# Design review: a minibinder against a WYL domain-containing protein

The starting design was a helical minibinder of 94 residues, set against a largely helical surface of a WYL domain-containing protein from Enterobacterales. All structures and binding outcomes here were computed rather than measured.

Target sequence, possibly a single domain: MLGSPSKRLEDLSLVQRDRLAYIDFRLYFFGEIGRPDLIERFGVAPAGATRDLALYREIVPHNITFDGSNKIYRIGQAFSPLF

Starting design: SEEEKLKAVLKQIGISEEEFDKLFDEAVKSGKEEDKKMKAKNPKVLKQLIFKAVYEKHMKDPEFAKKYKKMTGVQLIVFFKALFEFVDEIIANQ

In silico complex, binder last:
Amino acid sequence: MLGSPSKRLEDLSLVQRDRLAYIDFRLYFFGEIGRPDLIERFGVAPAGATRDLALYREIVPHNITFDGSNKIYRIGQAFSPLF
Amino acid sequence: SEEEKLKAVLKQIGISEEEFDKLFDEAVKSGKEEDKKMKAKNPKVLKQLIFKAVYEKHMKDPEFAKKYKKMTGVQLIVFFKALFEFVDEIIANQ
Repeated sequence: MLGSPSKRLEDLSLVQRDRLAYIDFRLYFFGEIGRPDLIERFGVAPAGATRDLALYREIVPHNITFDGSNKIYRIGQAFSPLF
Repeated sequence: SEEEKLKAVLKQIGISEEEFDKLFDEAVKSGKEEDKKMKAKNPKVLKQLIFKAVYEKHMKDPEFAKKYKKMTGVQLIVFFKALFEFVDEIIANQ
């Protein structure tokens, strides 16, 4: 169940918020993000990177889409910066 | 003025005007190739390629890489927002 994006962020740890902010950063400025980007930046396991991306998509589903052919997440057409 | 804004943004980021022009030209060339593959012109792609080129060049410099790695995602957004907005103005004036 989606609350407002701002309220969802208040329930997260600072570490979780930073990972989501980095997703927001990569989508806005690079137009894409993959699990390797999170693994390299934060040292998380692949499953952790998947959970971070899933949480971001749950909070702001219009900001992100998955390109299954290239196995990469791309900026959504209705992107609105979460941070 | 636009020239003063450019110099201020480039100084903040630590890139010379000469290097920025080179990265910009390379990004324009790459963007035209991407537009052909997508069979549509996409000005957002050009802006992102320019930013990517700037960011990746800085990440090759150990001092900038340490700085960016220490920054939070929010700090990165704020730090690069001026460059992104300035590139928008350059593209719009093409």

Binder helices 3 and 5 covered an aromatic patch formed by target Y22, F25, Y28, F29 and F30. Helix 3 supplied F51, K52 and Y55, and helix 5 supplied L76, I77, F80 and F84, with V74 resting on target F83. At the polar edge, binder Y68 and M71 made backbone hydrogen bonds to target R41, as did G73 to target D18.

Each new design was made from the best so far, the incumbent, and compared with it. Residues belong to the binder unless assigned to the target.

## Helices 3 and 5 over the aromatic patch

With the starting design as the baseline, F51W and L76Y sharply lowered predicted affinity. F51 in helix 3 had lain against target F25, F29 and F30, and L76 in helix 5 against target Y22 and F25. The variant could not be placed reliably, so its contacts were unknown. The larger rings may have crowded an already close fit.

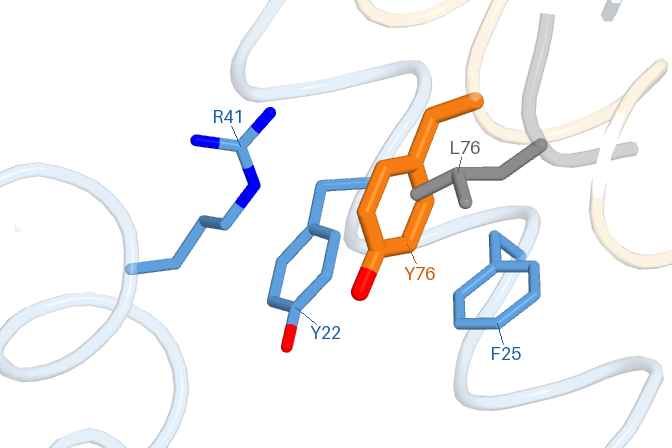
L76Y beside target Y22, F25 and R41, with the old side chain in gray, the new one in orange and target residues in blue. Throughout, dashed lines are the polar contacts of just the one model drawn; a bond that most other predictions lack is treated as absent in the text.

Our model estimated that I77T and F80Q greatly diminished binding. Both original helix 5 residues had covered target F25, and F80 also met target F29. No trustworthy arrangement emerged for the variant. Threonine and glutamine offer less nonpolar surface and are costly to remove from water, which probably made them poor partners for these rings.

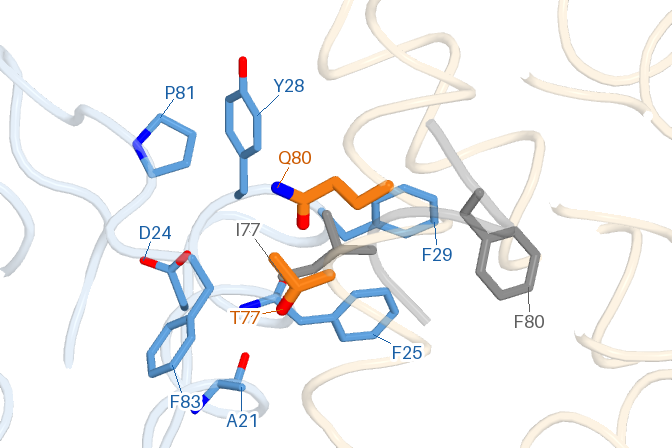
I77T and F80Q near target A21, F25, Y28, F29 and F83.

K52Y in helix 3 and I77E in helix 5 were predicted to strongly disfavor binding. K52 had leaned on target F30 and I77 on target F25, but the new complex was too uncertain to interpret. A carboxylate beside that ring, near acidic target D24, was a plausible liability, though the tyrosine's share could not be separated.

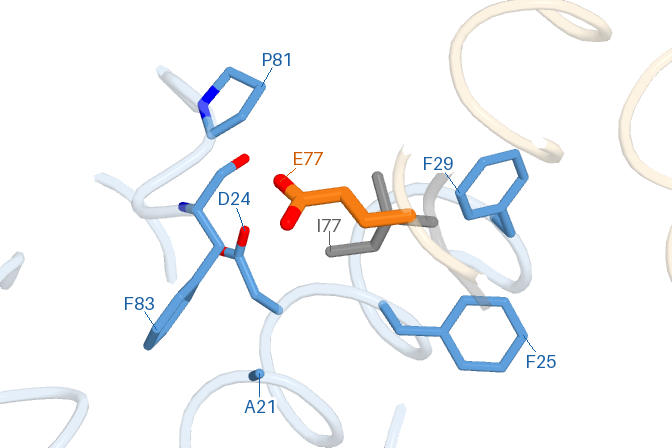
I77E laid onto the earlier design's pose, near target A21, D24, F25 and F83.

The expected effect of F80I and K81G on affinity was severely detrimental. F80 had spanned target F25 and F29, while K81 only grazed the latter. The model found no dependable binding mode. Isoleucine may have lacked the ring's reach, and glycine may have loosened helix 5.

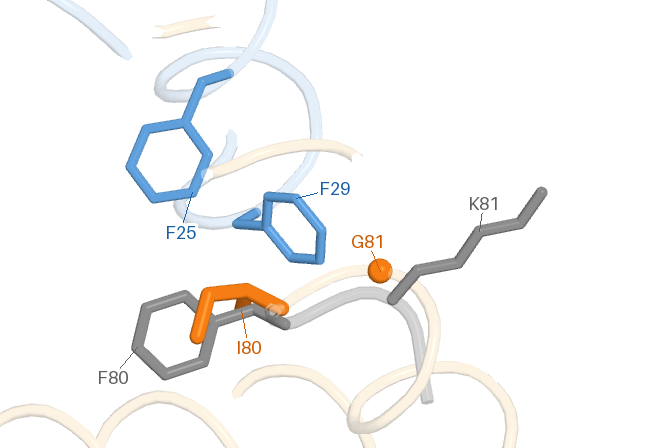
F80I and K81G opposite target F25 and F29.

## The polar edge and the loop before helix 5

Against the starting design, still the incumbent, M71Q and T72I lowered predicted affinity substantially. In this loop, M71 had made a backbone hydrogen bond to target R41, and T72 had brushed target D18 and R41. The variant's placement was unresolved. A backbone bond can survive a side-chain swap, so the cost may have come through a change in loop shape.

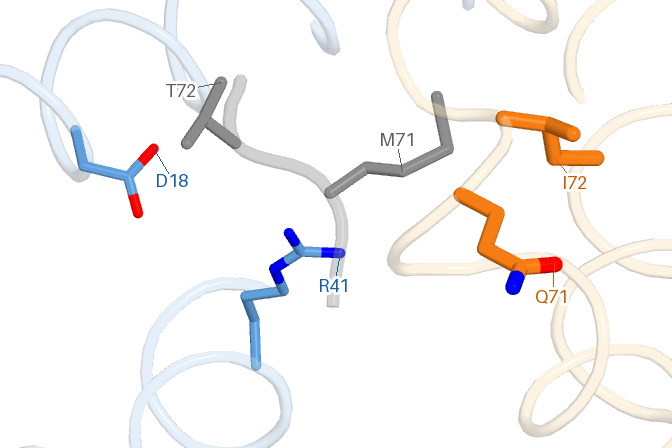
M71Q and T72I laid onto the earlier design's pose, beside target D18 and R41.

S30A and T72N boosted binding in our model, and this design became the incumbent. Position 30 in helix 2 had no lasting target contact before or after, and N72 skimmed target D18 and R41 as threonine had. Meanwhile, F51 lost its packing with target F25 and F30, as did K52 with target F30. These contacts did not explain the gain. Alanine suits helices and asparagine suits many turns, so either might have supported the fold.

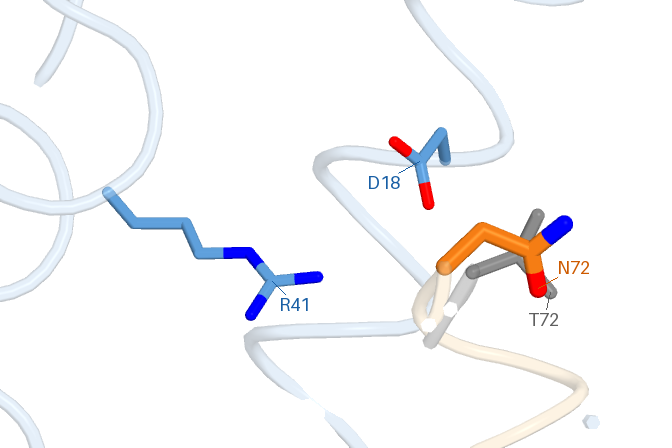
T72N beside target D18 and R41.

K69D in helix 4 and G73Y at the start of helix 5 heavily disfavored modelled binding. K69 had lightly touched target R41, and G73 had made the backbone hydrogen bond to target D18. No reliable complex was obtained. Glycine allows a close backbone approach that tyrosine could have obstructed.

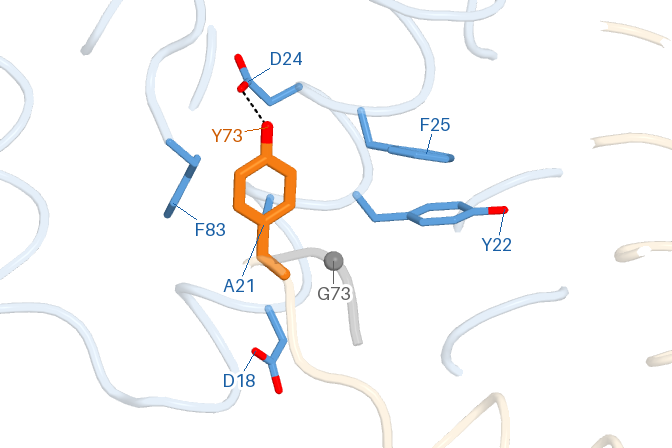
G73Y among target D18, A21, Y22 and F25.

For N72F and G73Q, the computed effect on affinity was very detrimental. N72 had sat at the fringe of target D18 and R41, next to the G73 hydrogen bond, and the variant's contacts could not be established. The result again suggested a need for glycine, although phenylalanine in the polar loop could also have hurt.

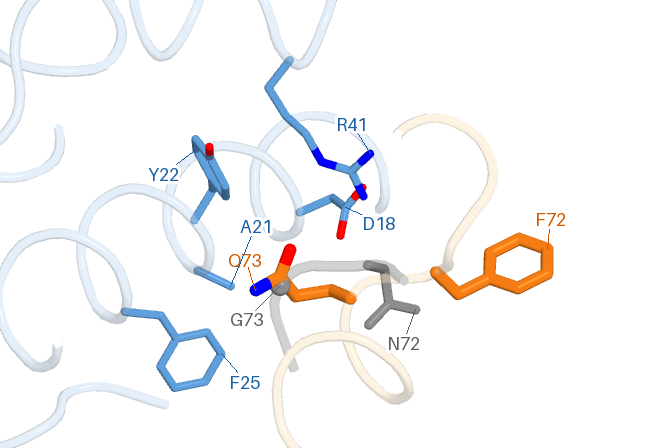
N72F and G73Q near target D18, A21, Y22 and R41.

## The aromatic patch and its borders

Relative to the incumbent, Y68R and F80Y greatly lowered predicted affinity. Y68 in helix 4 had by then settled against target F25, whereas R68 only grazed target R41, a like charge. Y80 kept the contacts with target F25 and F29. New packing of F51 and K52 on target F30, and of Y55 on target F25, did not compensate. Either losing the ring at 68 or burying a hydroxyl at 80 could have been responsible.

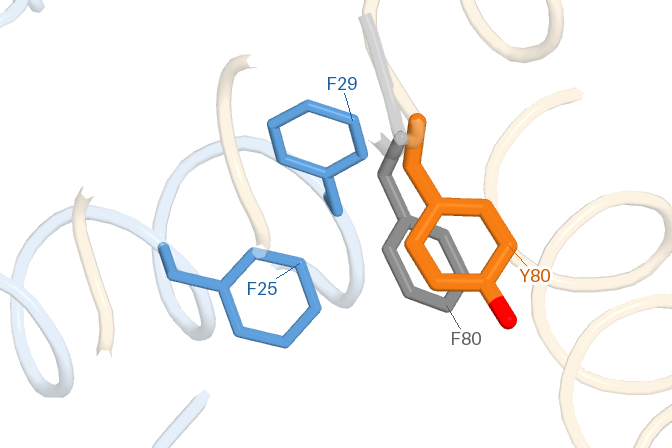
F80Y opposite target F25 and F29.

Our model estimated that Q48R and K81T improved binding, and both were carried forward. Q48 in helix 3 had scarcely reached target G31 and I75, but R48 lay against target F30 and G31. T81 remained marginal to target F29, and I77 gained packing with target A21. Arginine's long chain and flat head suit an aromatic neighbor, which may explain the gain, but neither change was tested alone.

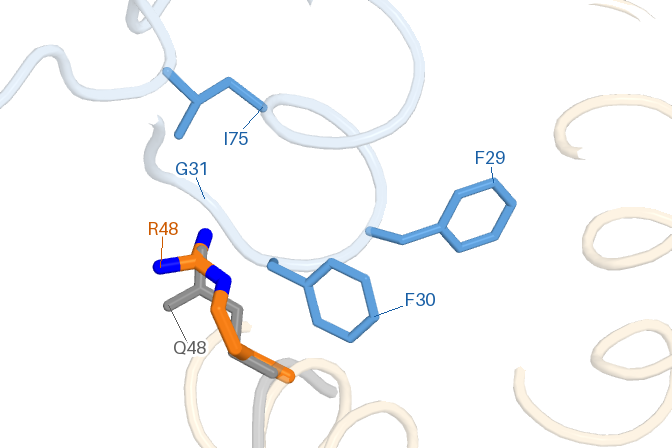
Q48R near target F29, F30, G31 and I75.

K69Q and G73D, flanking the loop, were predicted to strongly disfavor binding. Q69 kept a faint contact with target R41. D73 formed a salt bridge with that arginine, but in place of glycine's backbone hydrogen bond it put a negative charge near target D18. Y68 lost its packing with target F25, and I77 with target A21 and F83.

There were gains elsewhere: a K52 salt bridge to target E32, a Y55 hydrogen bond to target R26, and F80 packing on target F30. The pattern suggested that a side chain at 73 pushed the binder into a poorer fit.

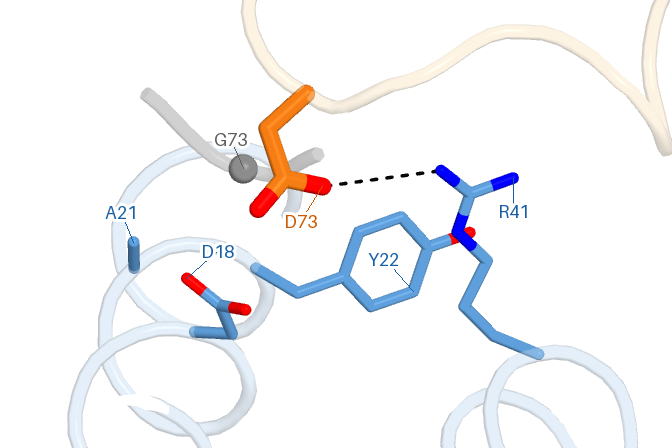
G73D among target D18, A21, Y22 and R41.

## Helix 2 and the periphery of helix 5

The expected effect of F24V and E26D on affinity was beneficial, making this design the incumbent. Neither helix 2 position held a persistent target contact before or after, yet F51 regained its packing with target F25. An adjustment within the binder may have seated helix 3 better, though the contacts did not show how.

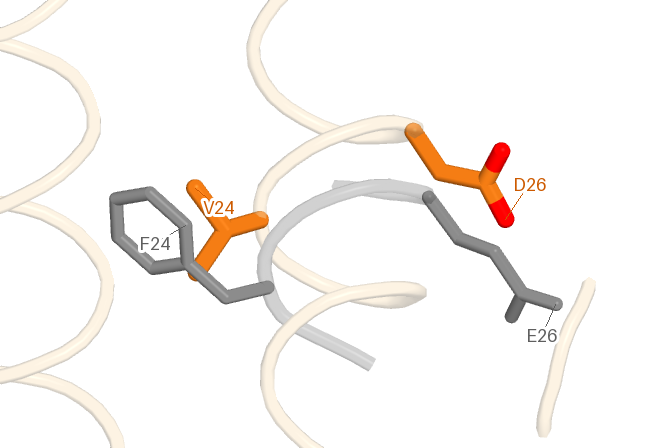
F24V and E26D, with no target residue close enough to be drawn.

V74I and F86R, both in helix 5, kept predicted affinity near baseline and were not retained. V74 had only brushed target A21 and F83 in the incumbent, and the longer isoleucine nestled against both. Position 86 stayed out of the interface. Either the added packing was worth little or the two changes offset each other.

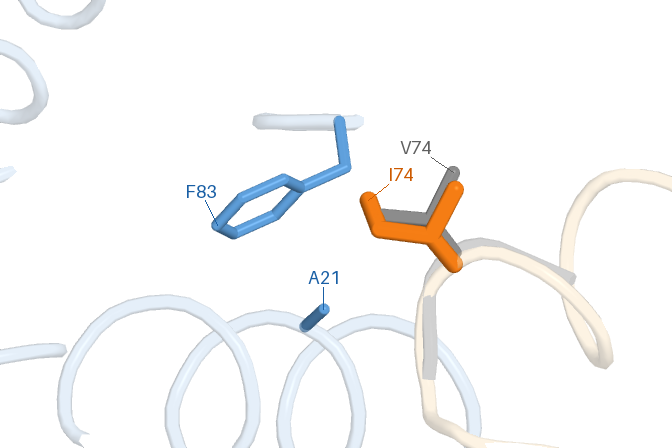
V74I beside target A21 and F83.

## Helix 3 at the phenylalanine cluster

Our model estimated that K29E and F51R greatly diminished binding. Binder position 29 in helix 2 made no stable target contact in either form. F51 had engaged target F25, F29 and F30, of which R51 kept only F29. K47 also lost its hydrogen bond to target Y28, while Y68 gained one to target Y22 and a backbone one to target R41. Charged arginine seemed a poor substitute for a ring within this nonpolar cluster.

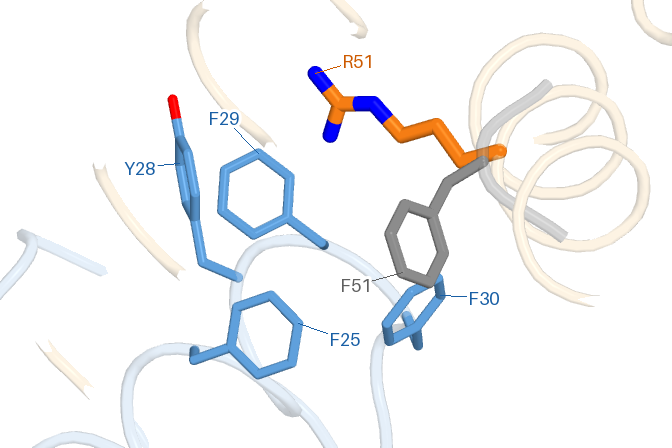
F51R facing target F25, Y28, F29 and F30.

F51R paired with V74I also strongly disfavored computed binding. R51 again met only target F29, and I74 rested on target F83. The K47 hydrogen bond to target Y28 disappeared, and one from Y68 to target Y22 formed. Since V74I had appeared in a neutral design, the arginine was the likelier cause.

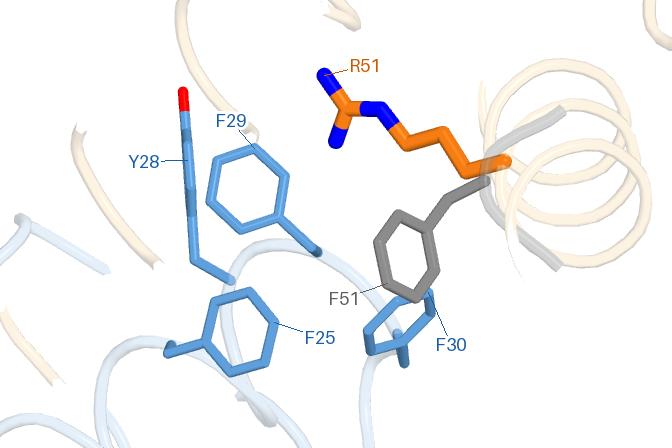
F51R with target F25, Y28, F29 and F30 around it.

The predicted effect of F51R with A92K was highly detrimental. Position 92, late in helix 5, had no regular target contact as either residue. R51 lay against target F29 and hydrogen-bonded to its backbone, but no longer covered target F25 or F30. Y68 again bonded to target Y22, while K47 lost its bond to target Y28 and I77 its packing with target A21. Similar losses with different companion changes pointed to F51R, although it was never tested alone.

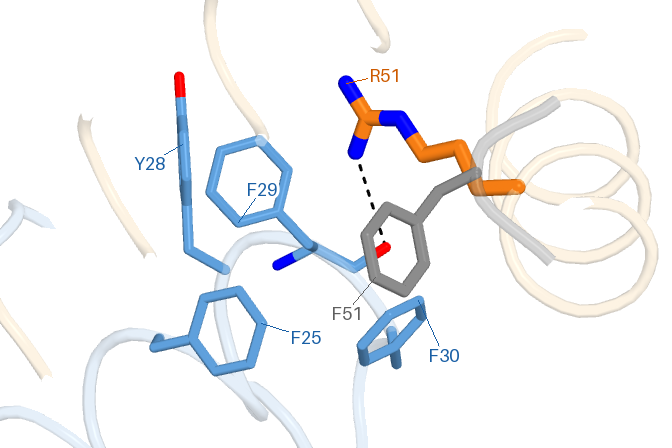
F51R alongside target F25, Y28, F29 and F30.

## The whole interface

The best design carried F24V, E26D, S30A, Q48R, T72N and K81T. It was predicted to bind far better than the starting design, and its interface was modelled with confidence.

Final design: SEEEKLKAVLKQIGISEEEFDKLVDDAVKAGKEEDKKMKAKNPKVLKRLIFKAVYEKHMKDPEFAKKYKKMNGVQLIVFFTALFEFVDEIIANQ

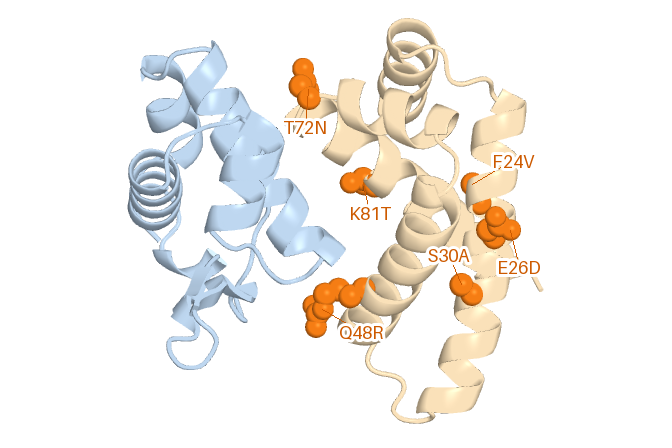
The final complex, with the target in pale blue, the binder in pale orange and side chains that differ from the start as orange spheres.

The predictions favored a binder that covered the target's aromatic patch with hydrophobic side chains. That meant phenylalanine at 51 against target F25, F29 and F30, at 80 against target F25 and F29, and at 84 against target F29. Aliphatic L76 met target Y22 and F25, and I77 met target A21, F25 and F83. Around this core, Y68 covered target F25, Y55 and R48 lay on target F30, and K47 hydrogen-bonded to target Y28. Positions 47, 55 and 84 were never varied, so their preferences remained open.

At the polar edge, the predictions favored backbone hydrogen bonds from M71 to target R41 and from G73 to target D18, with glycine kept at 73. They disfavored designs with charged or polar replacements in the core, bulkier rings at 51 and 76, or any of the side chains tried at 73, even one that made a salt bridge. Because changes came in pairs, these preferences were inferences, but every predicted gain came from altering the rim or the supporting helix while leaving the core residues in place.